# A Nanobody on a Helix-Turn-Helix Protein: Reading an Interface One Swap at a Time

The surface covered here belongs to a bacterial helix-turn-helix protein, a member of a family best known for binding DNA. It is a mixed patch, part helix and part loop. A greasy area lies at its center, a tryptophan stands to one side, and charged residues of both signs are scattered around the edge. The binder is a nanobody, a single antibody domain that reaches its target mainly through three loops, CDR1, CDR2 and CDR3.

Everything below, structures and rankings alike, is the output of a structure prediction model; no experiment has tested any of it.

Target sequence: MESQQHKGPATRVLNTPEAASYLKLRTPTLETWRSRGGGPRFSKLGSRVVYRIEDLDAFLEAGSRTSTSDRAAA

Starting nanobody: QVQLVESGGGLVQPGGRLRLSCAASGFTHPINIAQWYRQSPGTERELVAAIISSSGIGDYGDSVKGRFTISRDNAKTTVYLEMNSLKPEDTATYYCSAPTRYEQYWGRGTQVTVSS

Predicted complex (target, then binder):
Amino acid sequence: MESQQHKGPATRVLNTPEAASYLKLRTPTLETWRSRGGGPRFSKLGSRVVYRIEDLDAFLEAGSRTSTSDRAAA
Amino acid sequence: QVQLVESGGGLVQPGGRLRLSCAASGFTHPINIAQWYRQSPGTERELVAAIISSSGIGDYGDSVKGRFTISRDNAKTTVYLEMNSLKPEDTATYYCSAPTRYEQYWGRGTQVTVSS
């Protein structure tokens, strides 16, 4: 029996407060960014908003690491 | 490795203004969220403001909303906190922070003192 067979969707998805904690944000901040369209990708499960950890990680990595413009790395 | 260096702190009179800067350098990981925290003696560190680097969209704690503005330069290497209408209760050490997928980076802090 696999430990993940509990069918615990929370082990792979986070609710809004959990996602905010993961990103080191206040919950209202994440809600504001979701409403304005600038936050991480999310899904709806019924009326509930859920976030996949991989989408939160992708959001964190959307910054300038892959950009060549801010480093003098030719 | 990321280095975060704050500047712009100091002593200011009530009603005054200051602009804090946080310069990020040495990227080994992408950074898309930049934050300002503050902490007064005897209190918990509190989130003051946060900005999404890629979009420039920010948000603020209730106690500073309308008085502080977070922004980032076009090169996305410096994050600012414009502080207006400063009050004695804004006296704190202000920290720049950047959470990443791997770890949360912190600056050493800069002192802001609002007093006559």

Residues are numbered sequentially along each chain as shown, not by an antibody numbering scheme. Both chains have a residue 33, so watch the labels: the target's is Trp33, the binder's is Ile33.

In the starting design, binder Ile33 in CDR1 sits in the greasy area, against target Leu23, Leu25, Phe59 and Leu60. Its neighbor Asn32 uses its side chain to hydrogen-bond the backbone of target Phe59. From CDR2, binder Ala50 and Ile52 lean on target Trp33, while Asp59 pairs with target Arg26 and hydrogen-bonds target Thr29. From CDR3, binder Arg101 forms salt bridges with target Asp57 and Glu61. Around target Lys24, the side chains of binder Gln35 and Tyr37 bond to its backbone, and Pro99 and Gln104 rest against it.

Each variant below starts from the current lead, the best design so far. Before reading past the swap, try to guess how it fares.

## Ile33Trp with Arg101Asn

The first variant makes two swaps, Ile33Trp in CDR1 and Arg101Asn in CDR3. It ranks far worse than the starting design, which stays the current lead.

In the lead, binder Ile33 fills the greasy area and binder Arg101 answers the target's two acids. With both replaced, the model finds no placement it trusts, so there are no new contacts to read. Asn carries no charge to pair with target Asp57 and Glu61, and Trp is much larger than Ile. Either change could plausibly hurt, and the pair does not tell us which one does.

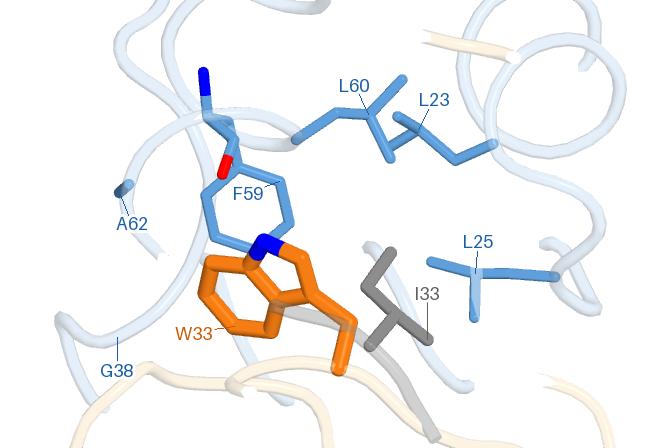
Close-up of Ile33Trp laid onto the earlier design's pose, with the old side chain in gray, the new one in orange and target residues Leu23, Leu25, Gly38, Phe59, Leu60 and Ala62 in blue. Here and below, any dashes link polar atoms that lie close in one sampled model; some don't hold up in repeat predictions, and the text doesn't count them.

## Ile31Trp with Asn32Met

Here two neighbors in CDR1 change together: Ile31Trp and Asn32Met. The calculation strongly disfavors the pair, and the current lead is unchanged.

Binder Ile31 has only light contact with target Leu60, Gly63 and Ser64. Binder Asn32 does more, bonding to the backbone of target Phe59 and resting on Leu60, Ala62 and Gly63. In the variant, neither new residue has a position the model is sure of. One inference is that the large Trp ring is hard to house beside this stretch of the target, but the Met may contribute too.

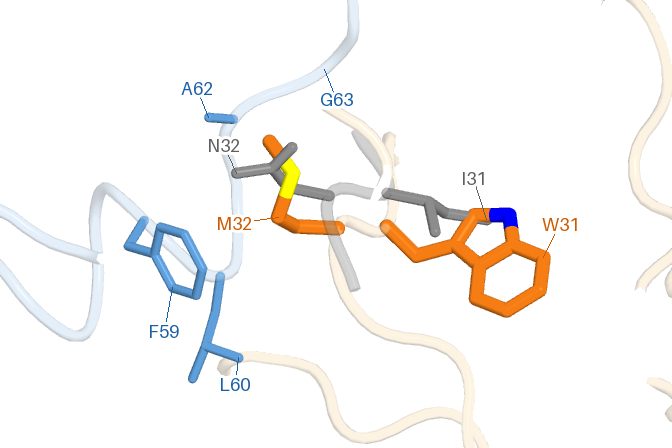
Close-up of Asn32Met and Ile31Trp, with target residues Phe59, Leu60, Ala62 and Gly63.

## Asp59Asn

This variant makes a single swap at the end of CDR2, Asp59Asn. It ranks worse than the current lead and is not carried forward.

The two side chains are almost the same size, so this is close to a pure test of charge. Binder Asn59 keeps the hydrogen bond to target Thr29 and the packing on Thr29 and Thr32, and it also touches target Trp33. What disappears is the salt bridge with target Arg26. A backbone hydrogen bond from binder Arg45 now reaches Arg26, but it does not rescue the ranking. The likely reason is that a neutral Asn cannot replace the charge pairing.

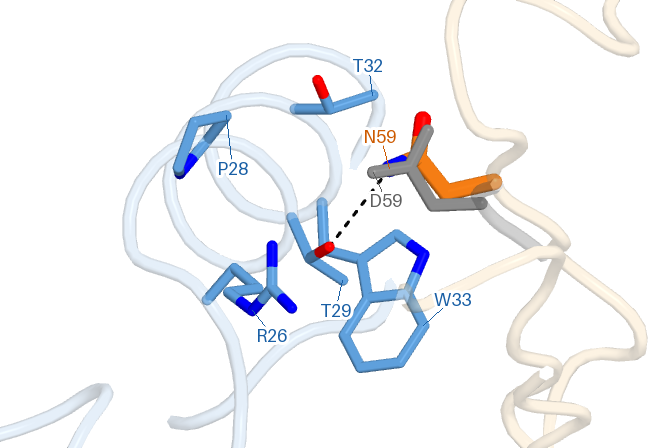
Close-up of Asp59Asn, with target residues Arg26, Pro28, Thr29, Thr32 and Trp33.

## Asn32Gly

The next swap, Asn32Gly, removes a whole side chain from CDR1. The variant ranks better than the starting design and becomes the current lead.

On paper, binder Asn32 had much to lose: its bond to the backbone of target Phe59 and its packing on Leu60, Ala62 and Gly63. Gly32 gives those up and forms a backbone-to-backbone hydrogen bond with target Leu60. Nearby, binder His29 now packs on target Glu61 and Pro99 on Leu60, while Pro30 and Arg101 lose their packing on Glu61 and Leu47 loses its packing on Arg26. A fair inference is that, with no side chain in the way, the binder's backbone can come close enough to bond directly.

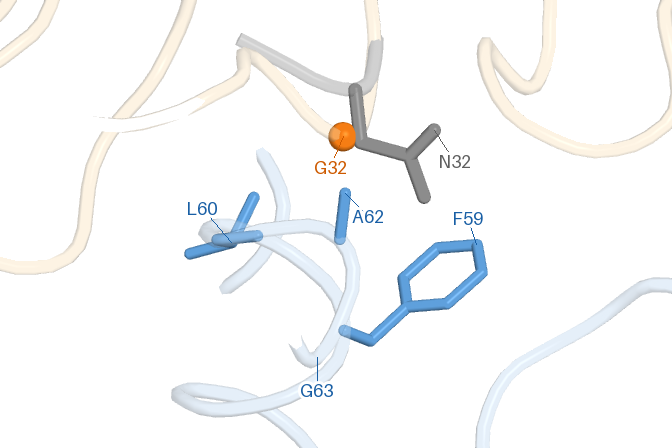
Close-up of Asn32Gly, with target residues Phe59, Leu60, Ala62 and Gly63.

## Ile31Leu with Gly58Ser

Two modest swaps come together here, Ile31Leu in CDR1 and Gly58Ser in CDR2. Predicted affinity falls sharply, and the Gly32 design remains the lead.

The contacts do not explain so large a drop. Binder residue 31 goes from grazing target Leu60 and Ala62 to grazing Leu60 alone. Binder residue 58, which had only brushed target Trp33 and Arg36, even gains a backbone hydrogen bond to Arg36. The pair leaves open which swap is to blame, and it shows that an added hydrogen bond need not mean a better ranking.

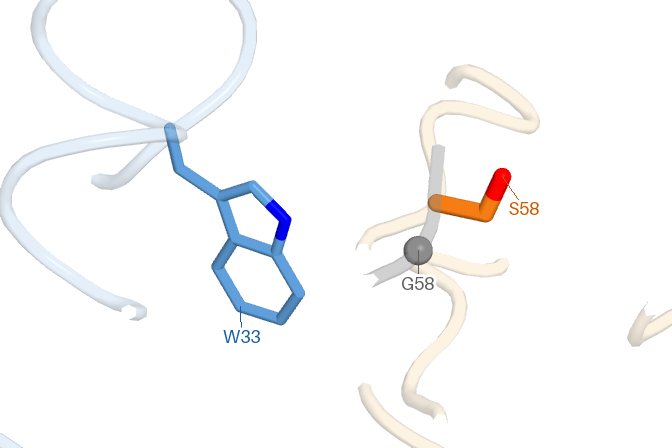
Close-up of Gly58Ser, with target residue Trp33.

## Thr100Phe

In CDR3, Thr100Phe trades a small polar side chain for a large aromatic one. The variant ranks far worse, so the current lead stands.

Binder Thr100 has only slight contact with target Leu60, which might make the position look like an empty spot waiting for a greasy group. Yet with Phe there, the model cannot settle on a reliable arrangement. Size is the simplest explanation: the space near Leu60 may be too tight for the ring.

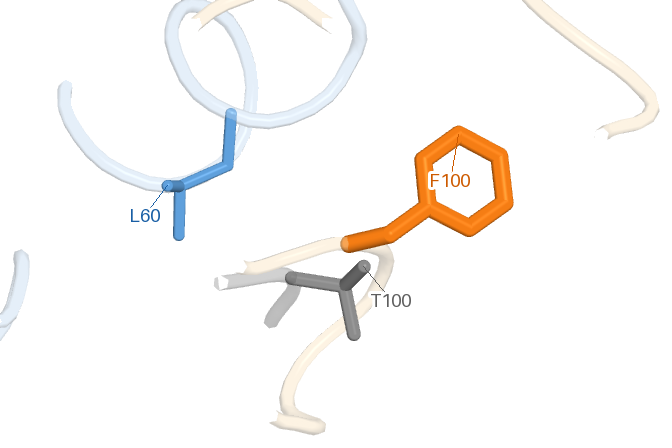
Close-up of Thr100Phe, with target residue Leu60.

## Ile57Glu

This swap, Ile57Glu, puts an acid in CDR2 close to a basic residue of the target. The calculation disfavors it, though less severely than it does many of the other losing variants, and the lead does not change.

The expected charge pair does form. Binder Ile57 had packed on target Arg36, and Glu57 makes a salt bridge with that same residue. The ranking falls all the same. Perhaps the greasy contact of Ile is worth more here than the new pairing, but the contacts alone cannot settle it.

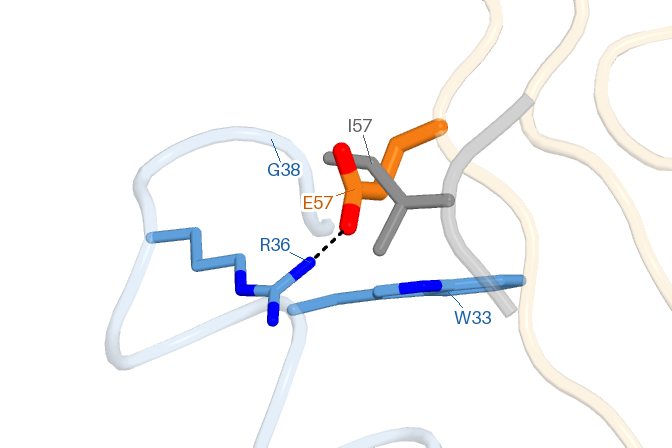
Close-up of Ile57Glu, with target residues Trp33, Arg36 and Gly38.

## Ile33Tyr with Ile57Thr

This variant combines Ile33Tyr in CDR1 with Ile57Thr in CDR2. It ranks far worse, and the current lead is kept.

Binder Tyr33 looks well placed. It still packs on target Leu23, Leu25, Phe59 and Leu60, adds target Trp33, and its side chain bonds to the backbone of Leu23. Binder Thr57, smaller and more polar than Ile, only skims target Trp33, Arg36 and Gly37. Further off, binder Pro99 lets go of Leu60, and Arg101 loses its salt bridge with target Asp57 while packing on Glu61. That lost charge pair may be part of the cost, but the two swaps cannot be separated here.

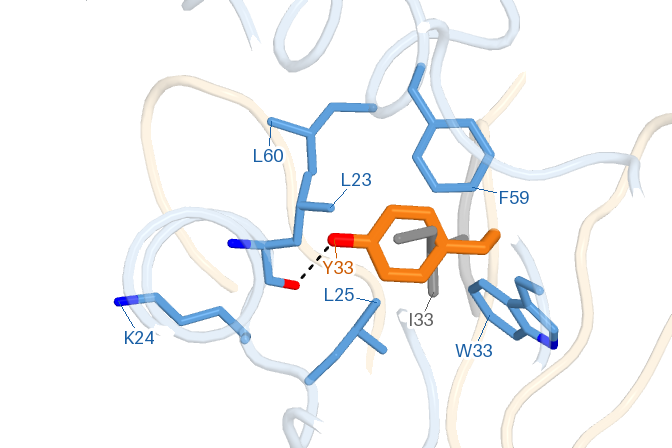
Close-up of Ile33Tyr, with target residues Leu23, Lys24, Leu25, Trp33, Phe59 and Leu60.

## Gly32Arg

Position 32 changes again, this time with Gly32Arg. Predicted affinity falls by a large margin, and Gly32 stays in the lead.

Binder Arg32 does find partners, packing on target Phe59 and Ala62. In exchange, the backbone bond to target Leu60 is gone, along with binder His29's packing on Glu61, Pro99's on Leu60 and Asp59's on Trp33. Small gains elsewhere, Leu47 on Arg26 and an Asp59 hydrogen bond to Thr32, do not make up for this. The long side chain probably takes up room that the close backbone contact needs.

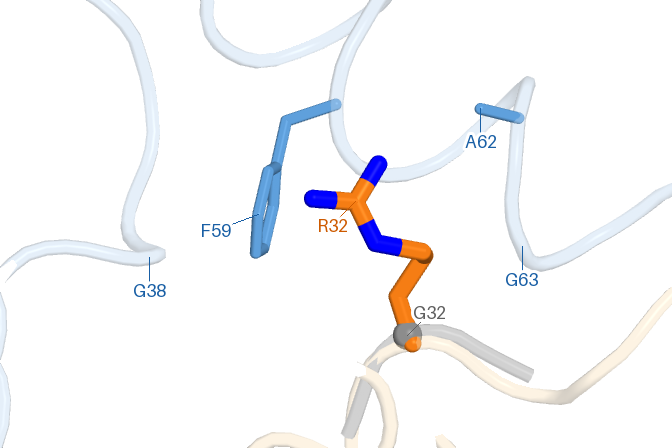
Close-up of Gly32Arg, with the old binder laid onto the new pose and target residues Gly38, Phe59, Ala62 and Gly63.

## Gly32Lys

Gly32Lys puts the other long basic side chain at the same position. It too ranks far worse than the current lead and is set aside.

This time there is no trustworthy pose, so we cannot say where binder Lys32 would go or which contacts it would make. The result is in line with the Arg variant: a long, charged side chain appears to suit this position poorly. Because Arg and Lys share both length and charge, the two variants cannot show which property matters more.

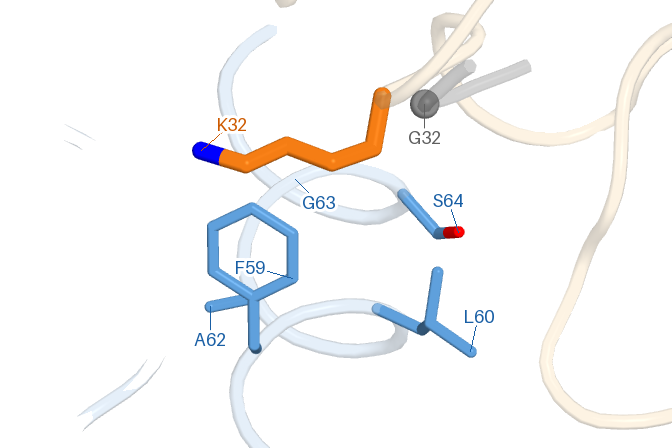
Close-up of Gly32Lys, with target residues Phe59, Leu60, Ala62, Gly63 and Ser64.

## Ile33Tyr

Now Ile33Tyr is tried alone, with binder Ile57 left in place. The variant ranks far worse than the current lead, so Ile33 stays.

This is the control the earlier pair lacked. Tyr33 alone is enough to cause a large drop, although Thr57 may still have added to it. The local contacts are again richer than those of Ile, including the bond to the backbone of target Leu23. The visible losses lie elsewhere: binder His29 leaves target Glu61 and Pro99 leaves Leu60. Tyr's extra bulk may disturb these neighbors, a reminder to judge a swap by the whole interface and not only by its own contacts.

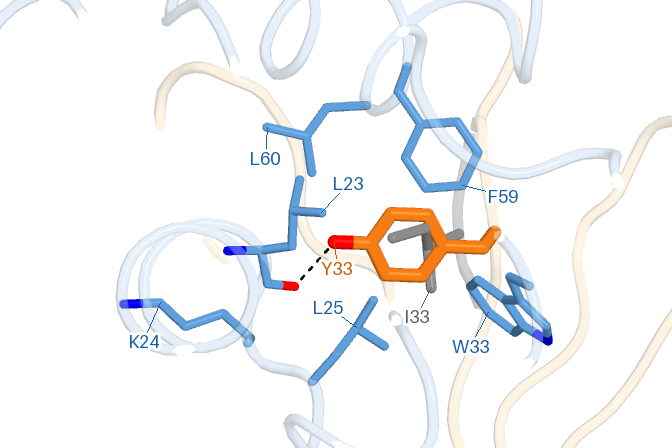
Close-up of Ile33Tyr, with target residues Leu23, Lys24, Leu25, Trp33, Phe59 and Leu60.

## Ile52Gln with Asp59Tyr

Two CDR2 positions change at once, Ile52Gln and Asp59Tyr. The calculation disfavors the variant strongly, and the lead is unchanged.

Binder Gln52 keeps the packing of Ile52 on target Trp33, Gly38 and Phe59, and its side chain adds a bond to the backbone of Gly38. Binder Tyr59 gives up Asp59's hydrogen bond to target Thr29 and its packing on Trp33, and rests on Pro28 and Thr29 instead. The loss of the acid is a reasonable suspect, since Asp59Asn also ranked worse, but Gln52 is not cleared.

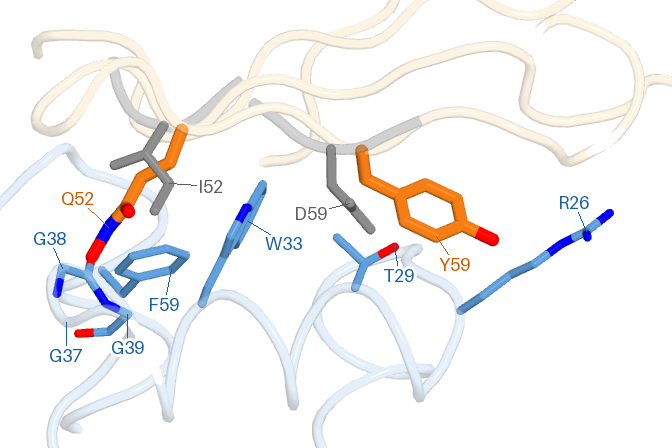
Close-up of Ile52Gln and Asp59Tyr, with target residues Arg26, Thr29, Trp33, Gly37, Gly38, Gly39 and Phe59.

## Gly58Tyr

Gly58Tyr places a large aromatic residue where CDR2 has no side chain at all. It ranks far worse, and the current lead carries on.

Binder Gly58 lies lightly against target Trp33 and Arg36, two residues that an aromatic ring might be expected to stack on. The model gives no dependable pose in which it does. The jump in size is the likeliest problem, though without a pose this remains a guess.

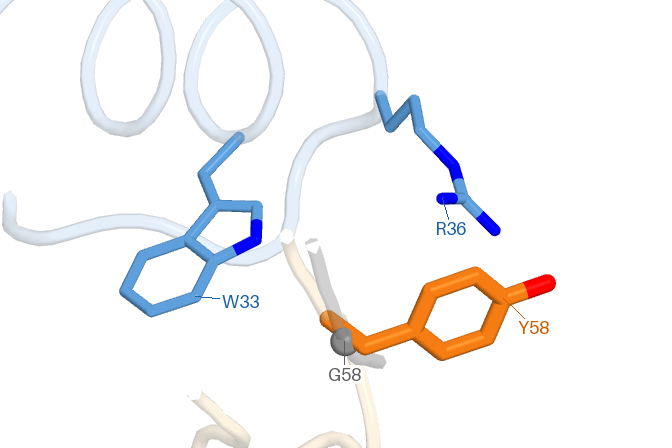
Close-up of Gly58Tyr laid onto the earlier design's pose, with target residues Trp33 and Arg36.

## Ile52Ala

Ile52Ala trims a greasy CDR2 side chain down to a single methyl group. The variant ranks better and takes over as the current lead.

Binder Ala52 still packs on target Trp33 but lets go of Gly38 and Phe59. Its neighbors take up some of the work: binder Ser55 packs on target Gly38, Ile57 makes a backbone hydrogen bond to Trp33, and Pro30 packs on Ala62. Asp59 loses its contact with Trp33. The smaller side chain may let the loop settle better against the target, so that less contact at one position goes with a better predicted interface.

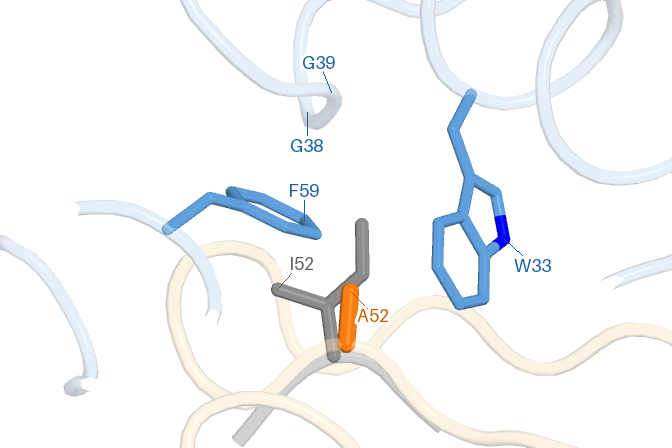
Close-up of Ile52Ala, with target residues Trp33, Gly38, Gly39 and Phe59.

## Ser54Pro with Gly58Ser

This variant makes two more CDR2 swaps, Ser54Pro and Gly58Ser. Predicted affinity rises, and the design becomes the new lead.

Binder Ser54 had bonded through its side chain to the backbone of target Gly38. Pro54 cannot do so and merely grazes Ala62, but the side chain of binder Ser55 now makes a bond to that backbone. Binder Ser58 gains a backbone hydrogen bond to target Trp33, while Ile57 gives up its own and packs on Gly38. Binder Ile33 no longer touches Trp33. Credit belongs to the pair, since neither swap is tested alone. Still, Gly58Ser sits comfortably in this setting, whereas it came with a large drop when paired with Leu31.

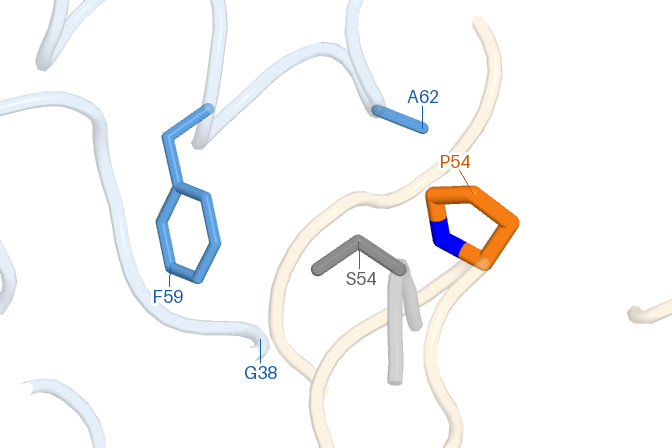
Close-up of Ser54Pro, with target residues Gly38, Phe59 and Ala62.

## Ala52Ile with Ser58Gly

Here Ala52Ile and Ser58Gly put back two residues of the starting design. The variant ranks far worse, and the lead keeps Ala52 and Ser58.

In the lead, binder Ala52 packs on target Trp33 and Phe59, and Ser58 holds its backbone bond to Trp33. With both reversed, no pose is convincing. Ile52 and Gly58 sat side by side in the starting design, but next to Ser54, not Pro54, so the value of a residue seems to depend on its neighbors. The greater bulk of Ile may be the trouble, but the pair does not prove it.

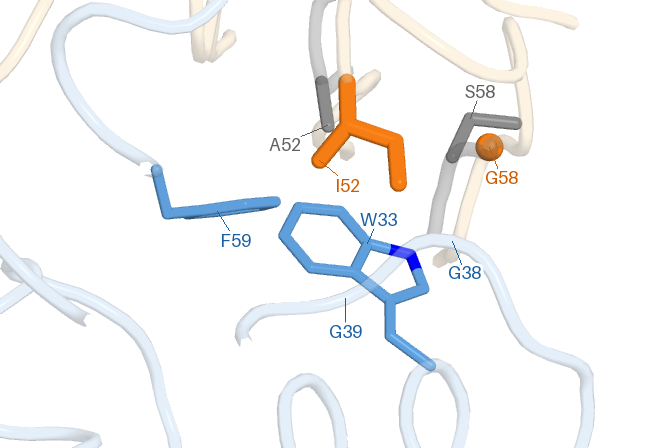
Close-up of Ala52Ile and Ser58Gly, with target residues Trp33, Gly38, Gly39 and Phe59.

## The Overall Best Design

The overall best is the design with Gly32, Ala52, Pro54 and Ser58. It ranks far better than the starting nanobody, and its predicted interface is a confident one.

Best design: QVQLVESGGGLVQPGGRLRLSCAASGFTHPIGIAQWYRQSPGTERELVAAIASPSGISDYGDSVKGRFTISRDNAKTTVYLEMNSLKPEDTATYYCSAPTRYEQYWGRGTQVTVSS

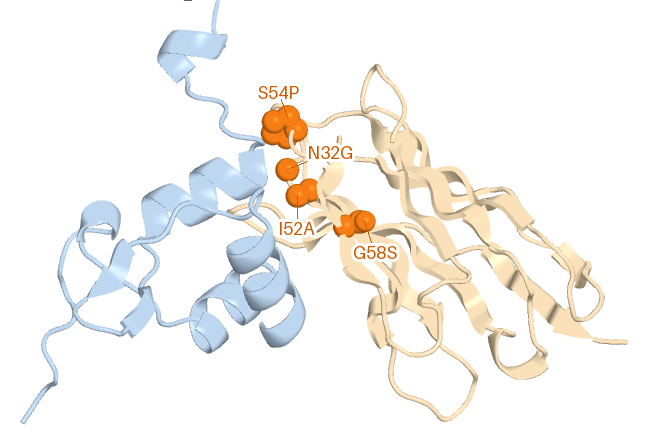
The whole final complex, with the target in pale blue, the binder in pale orange and the side chains that differ from the start as orange spheres.

## What This Target Wants from a Binder

The predictions favor a compact aliphatic residue at binder position 33, set against target Leu23, Leu25, Phe59 and Leu60. Tyr there is strongly disfavored even by itself, and Trp fails in company with Asn101. Beside it, position 32 does best as Gly, whose backbone bonds to target Leu60; Arg and Lys are poor choices.

In CDR2, the predictions favor a small residue at position 52, against target Trp33, and an acid at position 59, near target Arg26 and Thr29. Ile suits position 57 better than Glu, even though Glu pairs with target Arg36. Ser at position 58 works alongside Pro54, with Ser55 holding the backbone of target Gly38, but Tyr at 58 does not.

In CDR3, Thr100 is best kept small. Arg101 faces target Asp57 and makes chemical sense as a basic residue, though its replacement is seen only together with Trp33. The contacts around target Lys24, from binder Gln35, Pro99 and Gln104, persist in the best design but are never varied, so their importance is an open question.

What to avoid, then, is bulk pushed into the close-fitting parts of CDR1, CDR2 and CDR3, and the loss of the acid at position 59. An extra contact is no guarantee: several variants gain a hydrogen bond or a salt bridge and still rank worse. For this target, the predictions favor a close overall fit over the richest set of contacts at any one residue.